The target is an 89-residue sequence from tropinone reductase I, a plant enzyme of tropane alkaloid biosynthesis.

Target sequence: MTALVTGGTRGIGHAVVEELAELGATVYTCSRNEEALNKCLQEWSVKGFKVNGCVCDVSSRPQRVKLIQNVSSAFHGKLNILVSSITPM

The site is a β-strand with an exposed backbone edge, flanked by helices. A 66-residue minibinder pairs its second strand with that edge and lays a helix on either side.

Starting binder: SFEDLARLYVKQFGGSEPYSKAEIIRIRAKLSKKSIRKTAKKIIKKIKKLLKKGAKNIIVPLYYEN

Backbone model:
């Protein structure tokens, strides 16, 4: 079971990442904030969760395209679940 | 936008299925510390239900209420 959760370093996204990882999912996430991302990935690694991620500004279409390509490469072309926050832009 | 990301997702991972065939979960999330964990568990419960029914591609747009 593979998942992408955008904005996984805070709020609902963070909680969703942890719930999915606790179920044994392999999770990919992203954040605009590199420091927050690295801190979360370190904490999740200590917990034994299978979570990877990259810095990504999802408001940018080129960065959204690259994100999907990175996830495809990391998950060998499989992604069962997309969780994405929607904010007025 | 969410729609653009969802379409990219379906194109890359949905095989030959069009966007309209992805299973979509719509959940209104409150920005509140007390409700964050409950909201996440509700989302996971719905995802688990769809996986048991054989869903291959699940999309969860998170909406925030003021």
């Amino acid at each position: 079971m593979t998942a992408l959760v955008t904005g996984g370093t805070r709020g609902i996204g963070h909680a969703v990442v942890e719930e999915l990882a606790e179920l044994g999912a392999t999770v990919y996430t992203c954040s605009r904030n590199e420091e927050a991302l690295n801190k979360c990935l370190q904490e999740w690694s200590v917990k034994g969760f299978k979570v990877n991620g990259c810095v990504c500004d999802v408001s940018s279409r080129p960065q959204r395209v690259k994100l999907i390509q990175n996830v495809s490469s990391a998950f060998h072309g499989k992604l069962n679940i997309l969780v994405s926050s929607i904010t007025p832009m | 936008s969410f729609e653009d990301l969802a379409r990219l997702y379906v194109k890359q991972f949905g095989g030959s299925e069009p966007y309209s065939k992805a299973e979509i979960i719509r959940i209104r999330a409150k920005l509140s510390k007390k409700s964050i964990r409950k909201t996440a568990k509700k989302i996971i419960k719905k995802i688990k239900k769809l996986l048991k029914k054989g869903a291959k591609n699940i999309i969860v747009p998170l909406y925030y209420e003021n």

Structures and changes in binding are all predicted here, not measured.

## Variant 1: Y64E

Variant Y64E is annotated as affinity-preserving in the prediction. On the binder's pairing strand, tyrosine rests against target S85, whereas glutamate hydrogen-bonds to it. Binder N57 meanwhile loses its bond to the target L79 backbone, so gain and loss may cancel. The starting design stays.

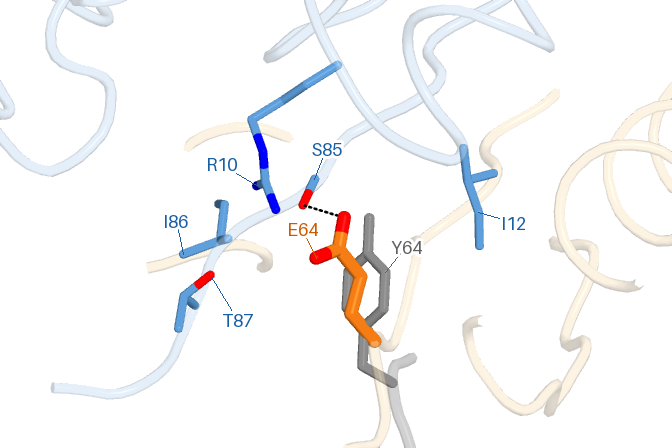
Y64E, with the old side chain gray, the new one orange, and target residues including S85 and I86 blue. Only one of the repeated predictions is pictured each time, with dashes for its possible hydrogen bonds; the discussion ignores those that don't recur across predictions.

## Variant 2: Y9L, V60D

Following Y9L and V60D, the complex shows severely impaired predicted binding. Binder Y9, in helix 1, had hydrogen-bonded to the backbone of target L79 and N80, while strand residue V60 lay against target V83. No reliable pose emerges. Losing the hydroxyl and burying a charge are both plausible causes.

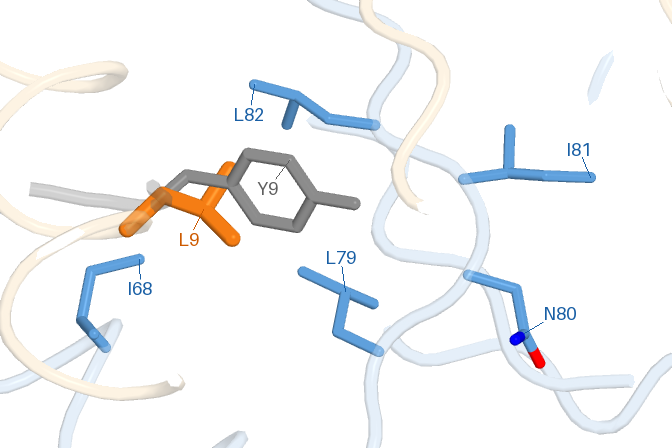
Y9L beside target L79, N80 and L82.

## Variant 3: V60E

Here's the takeaway for V60E: predicted binding deteriorates sharply. Glutamate keeps the backbone hydrogen bonds to target L82 and S84 but loses the packing against target V83. The pose shifts, moving binder F2 off the target strand. A carboxylate probably suits this nonpolar spot poorly.

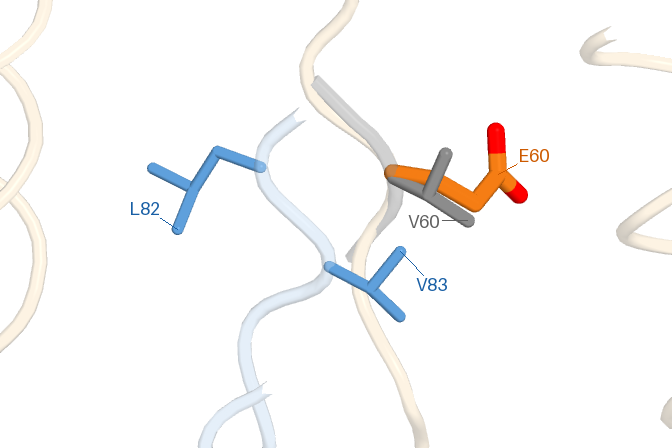
V60E beside target L82 and V83.

## Variant 4: L8D, K48H, I58R

Swap in L8D, K48H and I58R, and the design is predicted to bind far more weakly. The original residues contact target R64 and V65, target L23, and target I81, respectively. Placing charges against largely nonpolar surfaces may be responsible, but the new pose is uncertain and no replacement is isolated.

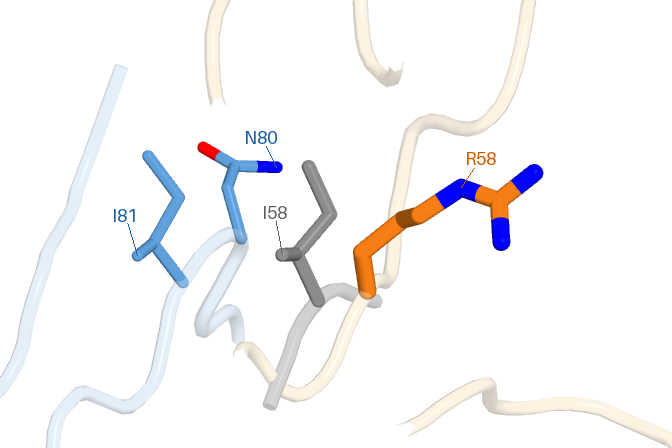
I58R beside target N80 and I81.

## Variant 5: S1Y, D4Y

Predicted annotation for S1Y with D4Y: affinity-reducing. Binder Y1 gains contact with target S59, but Y4 gives up aspartate's salt bridges to target R61 and R64, merely resting against the latter. This arginine pair likely prefers an acidic partner.

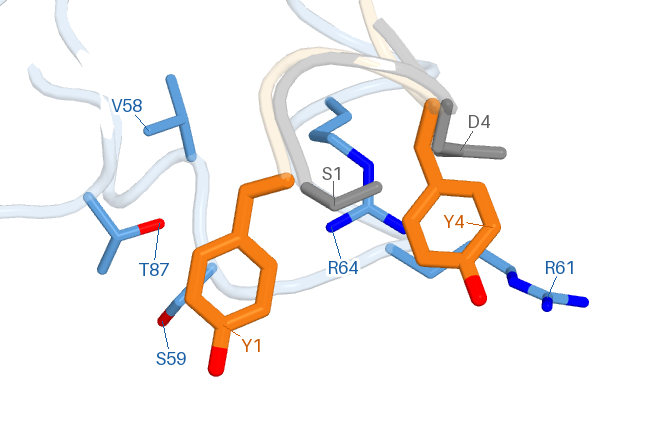
D4Y and S1Y near target S59, R61 and R64.

## Variant 6: S1D, L31D

The S1D, L31D variant is annotated as enhancing predicted affinity. Both loop positions previously had little contact with the target. Now D1 makes a backbone hydrogen bond with target V58, and D31 forms a salt bridge with target R10. Either could supply the gain, and both carry forward.

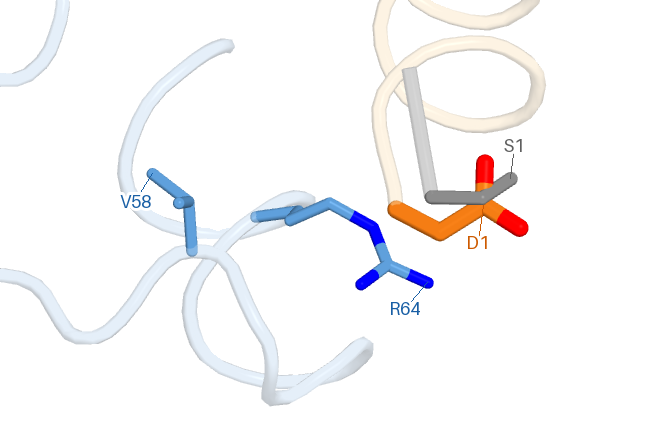
S1D near target V58 and R64.

## Variant 7: L62I

Following L62I, the modelled complex shows improved binding. Isoleucine preserves the strand pairing and contact with target V83, while trading packing on target S84 and S85 for target I12. The nonpolar partner may help, as may the preference of β-branched residues for strands. I62 joins the best design so far.

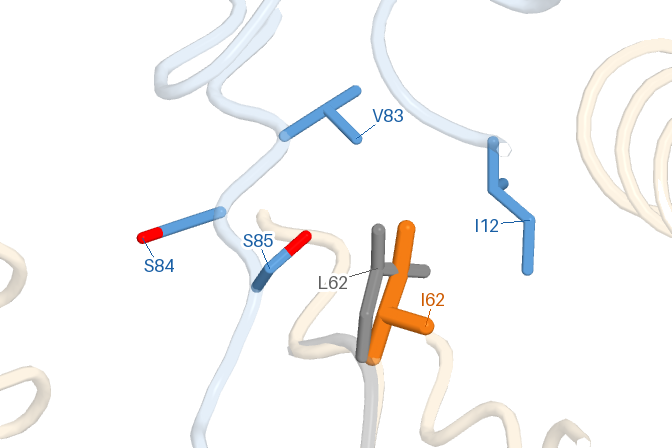
L62I among target I12, V83, S84 and S85.

## Variant 8: D31S, A40P, I62L

The takeaway for D31S, A40P and I62L: computed binding holds about steady. Binder S31 loses the salt bridge to target R10, and L62 exchanges target V83 for S85. In helix 2, P40 adds target I12 to alanine's contacts, perhaps compensating. None is kept.

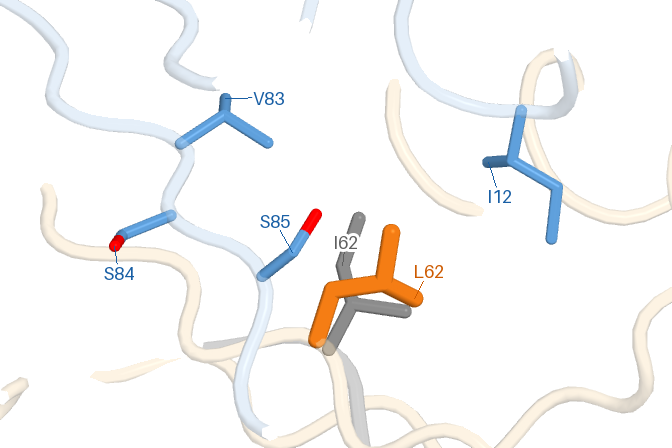
I62L among target I12, V83, S84 and S85.

## Variant 9: Y9F, I62L

Swap in Y9F and I62L, and the binder ends up weaker in the prediction. Phenylalanine lies along target residues 79–82 but lacks the hydroxyl that bonded to their backbone. Binder L62 also loses contact with target I12, so both replacements may contribute.

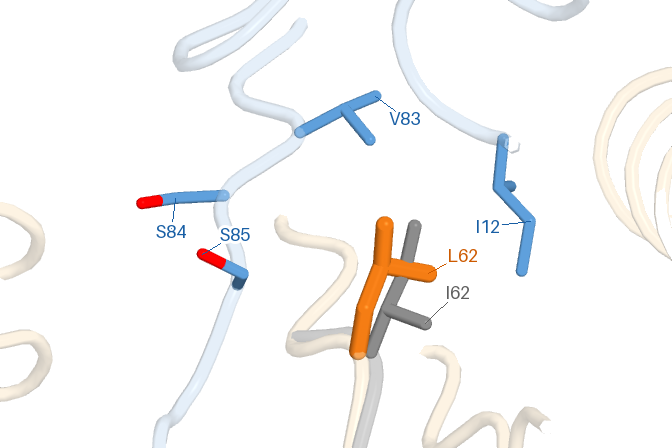
I62L with target I12, V83, S84 and S85.

## Variant 10: F13Q

Annotation for F13Q: expected to reduce affinity. In binder helix 1, the ring nestles among target I68, V71, S72 and loop residues 77–79. Glutamine offers only a hydrogen bond to the target G77 backbone, apparently a poor exchange for filling that hollow.

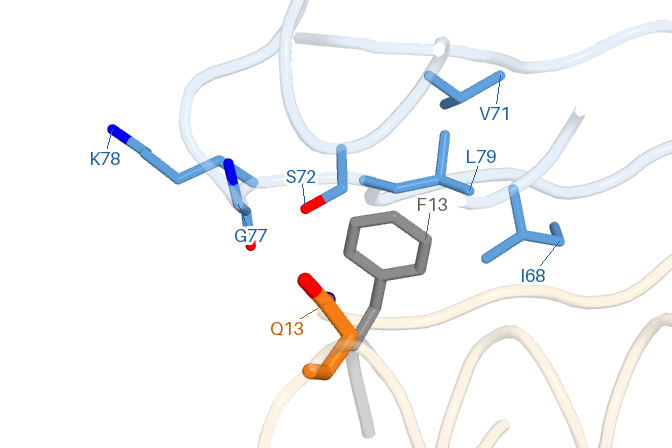
F13Q among target I68, V71, G77 and L79.

## Variant 11: Y9F, K30A, A40V

The variant with Y9F, K30A and A40V is annotated as lowering predicted affinity. Binder position 9 again loses its hydrogen bonds, position 30 has little contact to lose, and V40 reaches target E19. Salt bridges from binder D31 and K41 to target R10 and E19 also disappear. Suspicion falls on Y9F again, though it is not isolated.

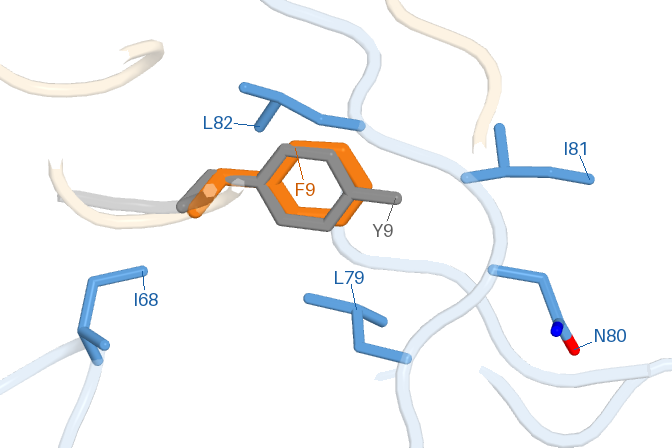
Y9F beside target L79, N80, I81 and L82.

## Variant 12: V60L

Following V60L, the complex shows greatly impaired computed binding. Leucine retains the backbone pairing and still touches target V83, so the contacts do not explain the drop. Since glutamate also fares badly, valine's compact, β-branched shape may matter beyond its hydrophobicity.

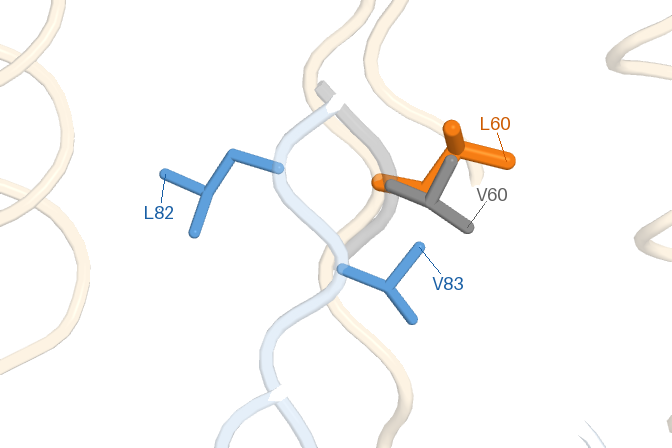
V60L beside target L82 and V83.

## Variant 13: Y64L

Here's the takeaway for Y64L: predicted binding improves. In the best design so far, tyrosine touches target I12 and hydrogen-bonds to target S85. Leucine surrenders both interactions, still rests on that serine, and gains a backbone hydrogen bond with target I86. Longer strand pairing plausibly explains the gain, and L64 is kept.

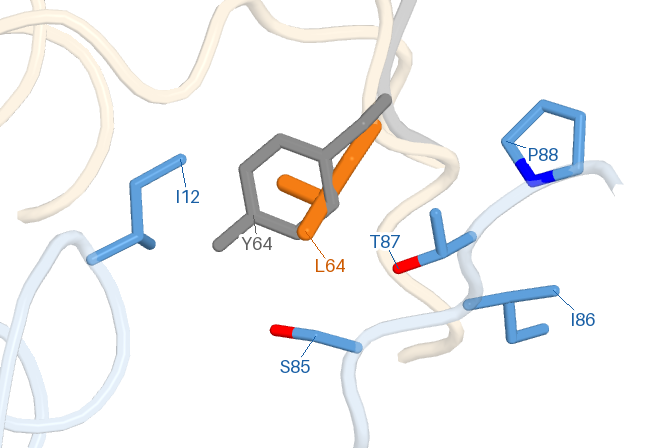
Y64L near target I12, S85 and I86.

## Variant 14: S16G, L51R, L64I

Swap in S16G, L51R and L64I, and the result is a stronger predicted binder. Binder position 16 has no lasting target contact either way, and R51 touches target M1 as leucine did. Binder I64 keeps the backbone bond and adds packing against target I86 and T87, making it the likeliest contributor, though unproven. All three carry forward.

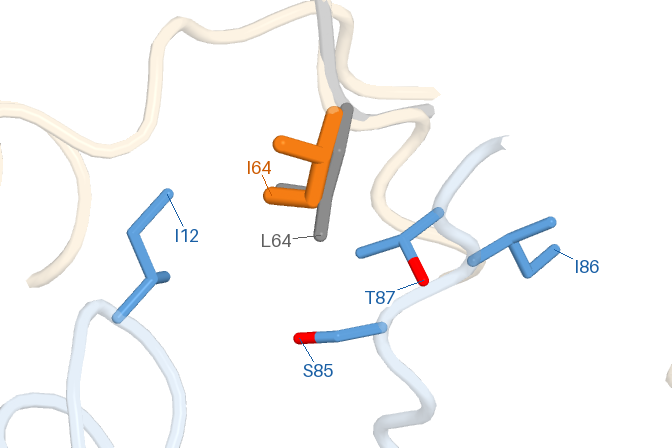
L64I near target S85, I86 and T87.

## Variant 15: A6K, F13E, R51K

Predicted annotation for A6K, F13E and R51K: strongly affinity-reducing. Binder K6 only grazes target L82, as alanine did, and K51 loosens contact with target M1. Binder E13 exchanges all the ring's packing for a hydrogen bond to the target L79 backbone. This echoes F13Q, with charge possibly adding a penalty.

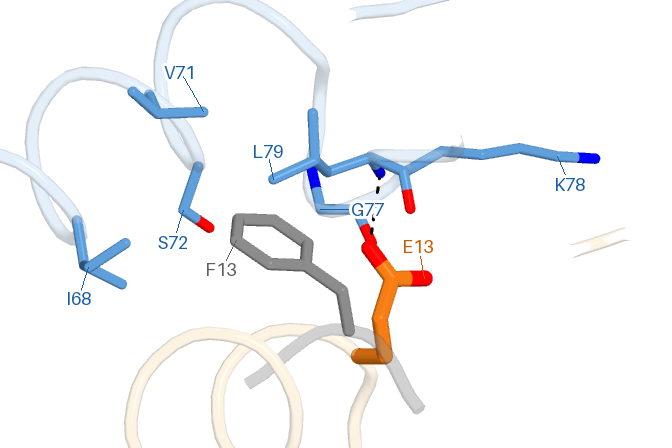
F13E among target I68, V71, S72 and L79.

## Variant 16: F2L, R51H

The F2L, R51H variant is annotated as affinity-lowering in the prediction. Binder L2 keeps contact with target S84 and I86 and adds S85, while H51 still meets target M1. Elsewhere, binder I64 loses target T87, but these small shifts offer no clear explanation. Neither replacement is kept.

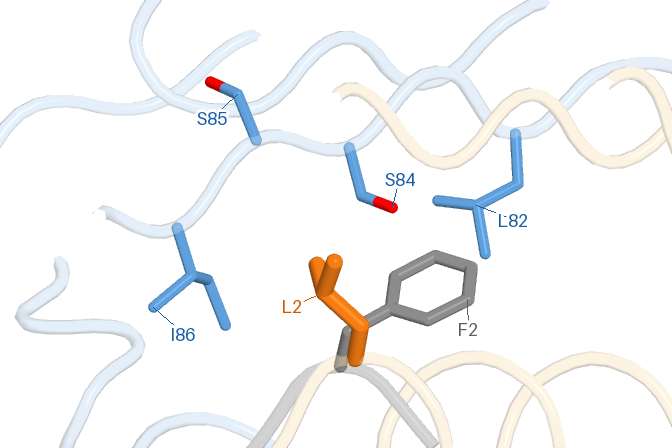
F2L beside target S84, S85 and I86.

## What the target wants

The best design overall is variant 14, carrying S1D, S16G, L31D, L51R, L62I and Y64I. It is predicted to bind far better than the start, with a confidently modelled interface.

Final binder: DFEDLARLYVKQFGGGEPYSKAEIIRIRAKDSKKSIRKTAKKIIKKIKKLRKKGAKNIIVPIYIEN

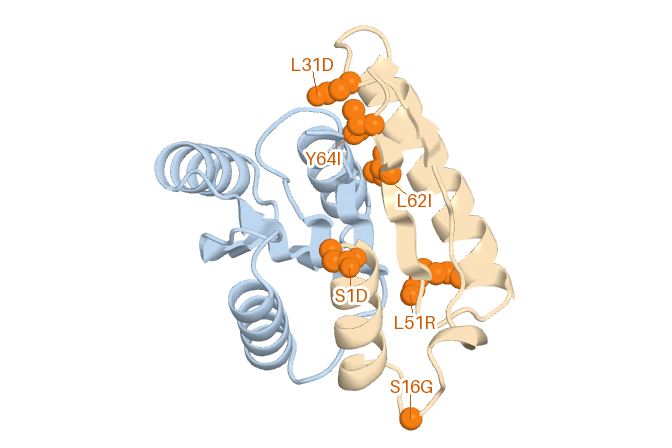
The final complex, with the target pale blue, the binder pale orange, and side chains that differ from the start as orange spheres.

The predictions favor a binder strand, through positions 58, 60, 62 and 64, that pairs with the target backbone from N80 to I86 and carries nonpolar, β-branched side chains. Among the residues tried, valine does best at 60 and isoleucine at 62. At 64, leucine improves on tyrosine, and the best design carries isoleucine.

On binder helix 1, they favor an aromatic F13 against the hollow around target I68 and L79. Evidence from combined replacements also supports the hydroxyl of binder Y9 for the target backbone, an acidic D4 facing target R61 and R64, and aspartates at binder positions 1 and 31.

The clearest things to avoid, by these predictions, are a charged or larger side chain at binder position 60 and a polar one at 13. Charges at binder positions 8 and 58 are also suspect, although they appear only in combination.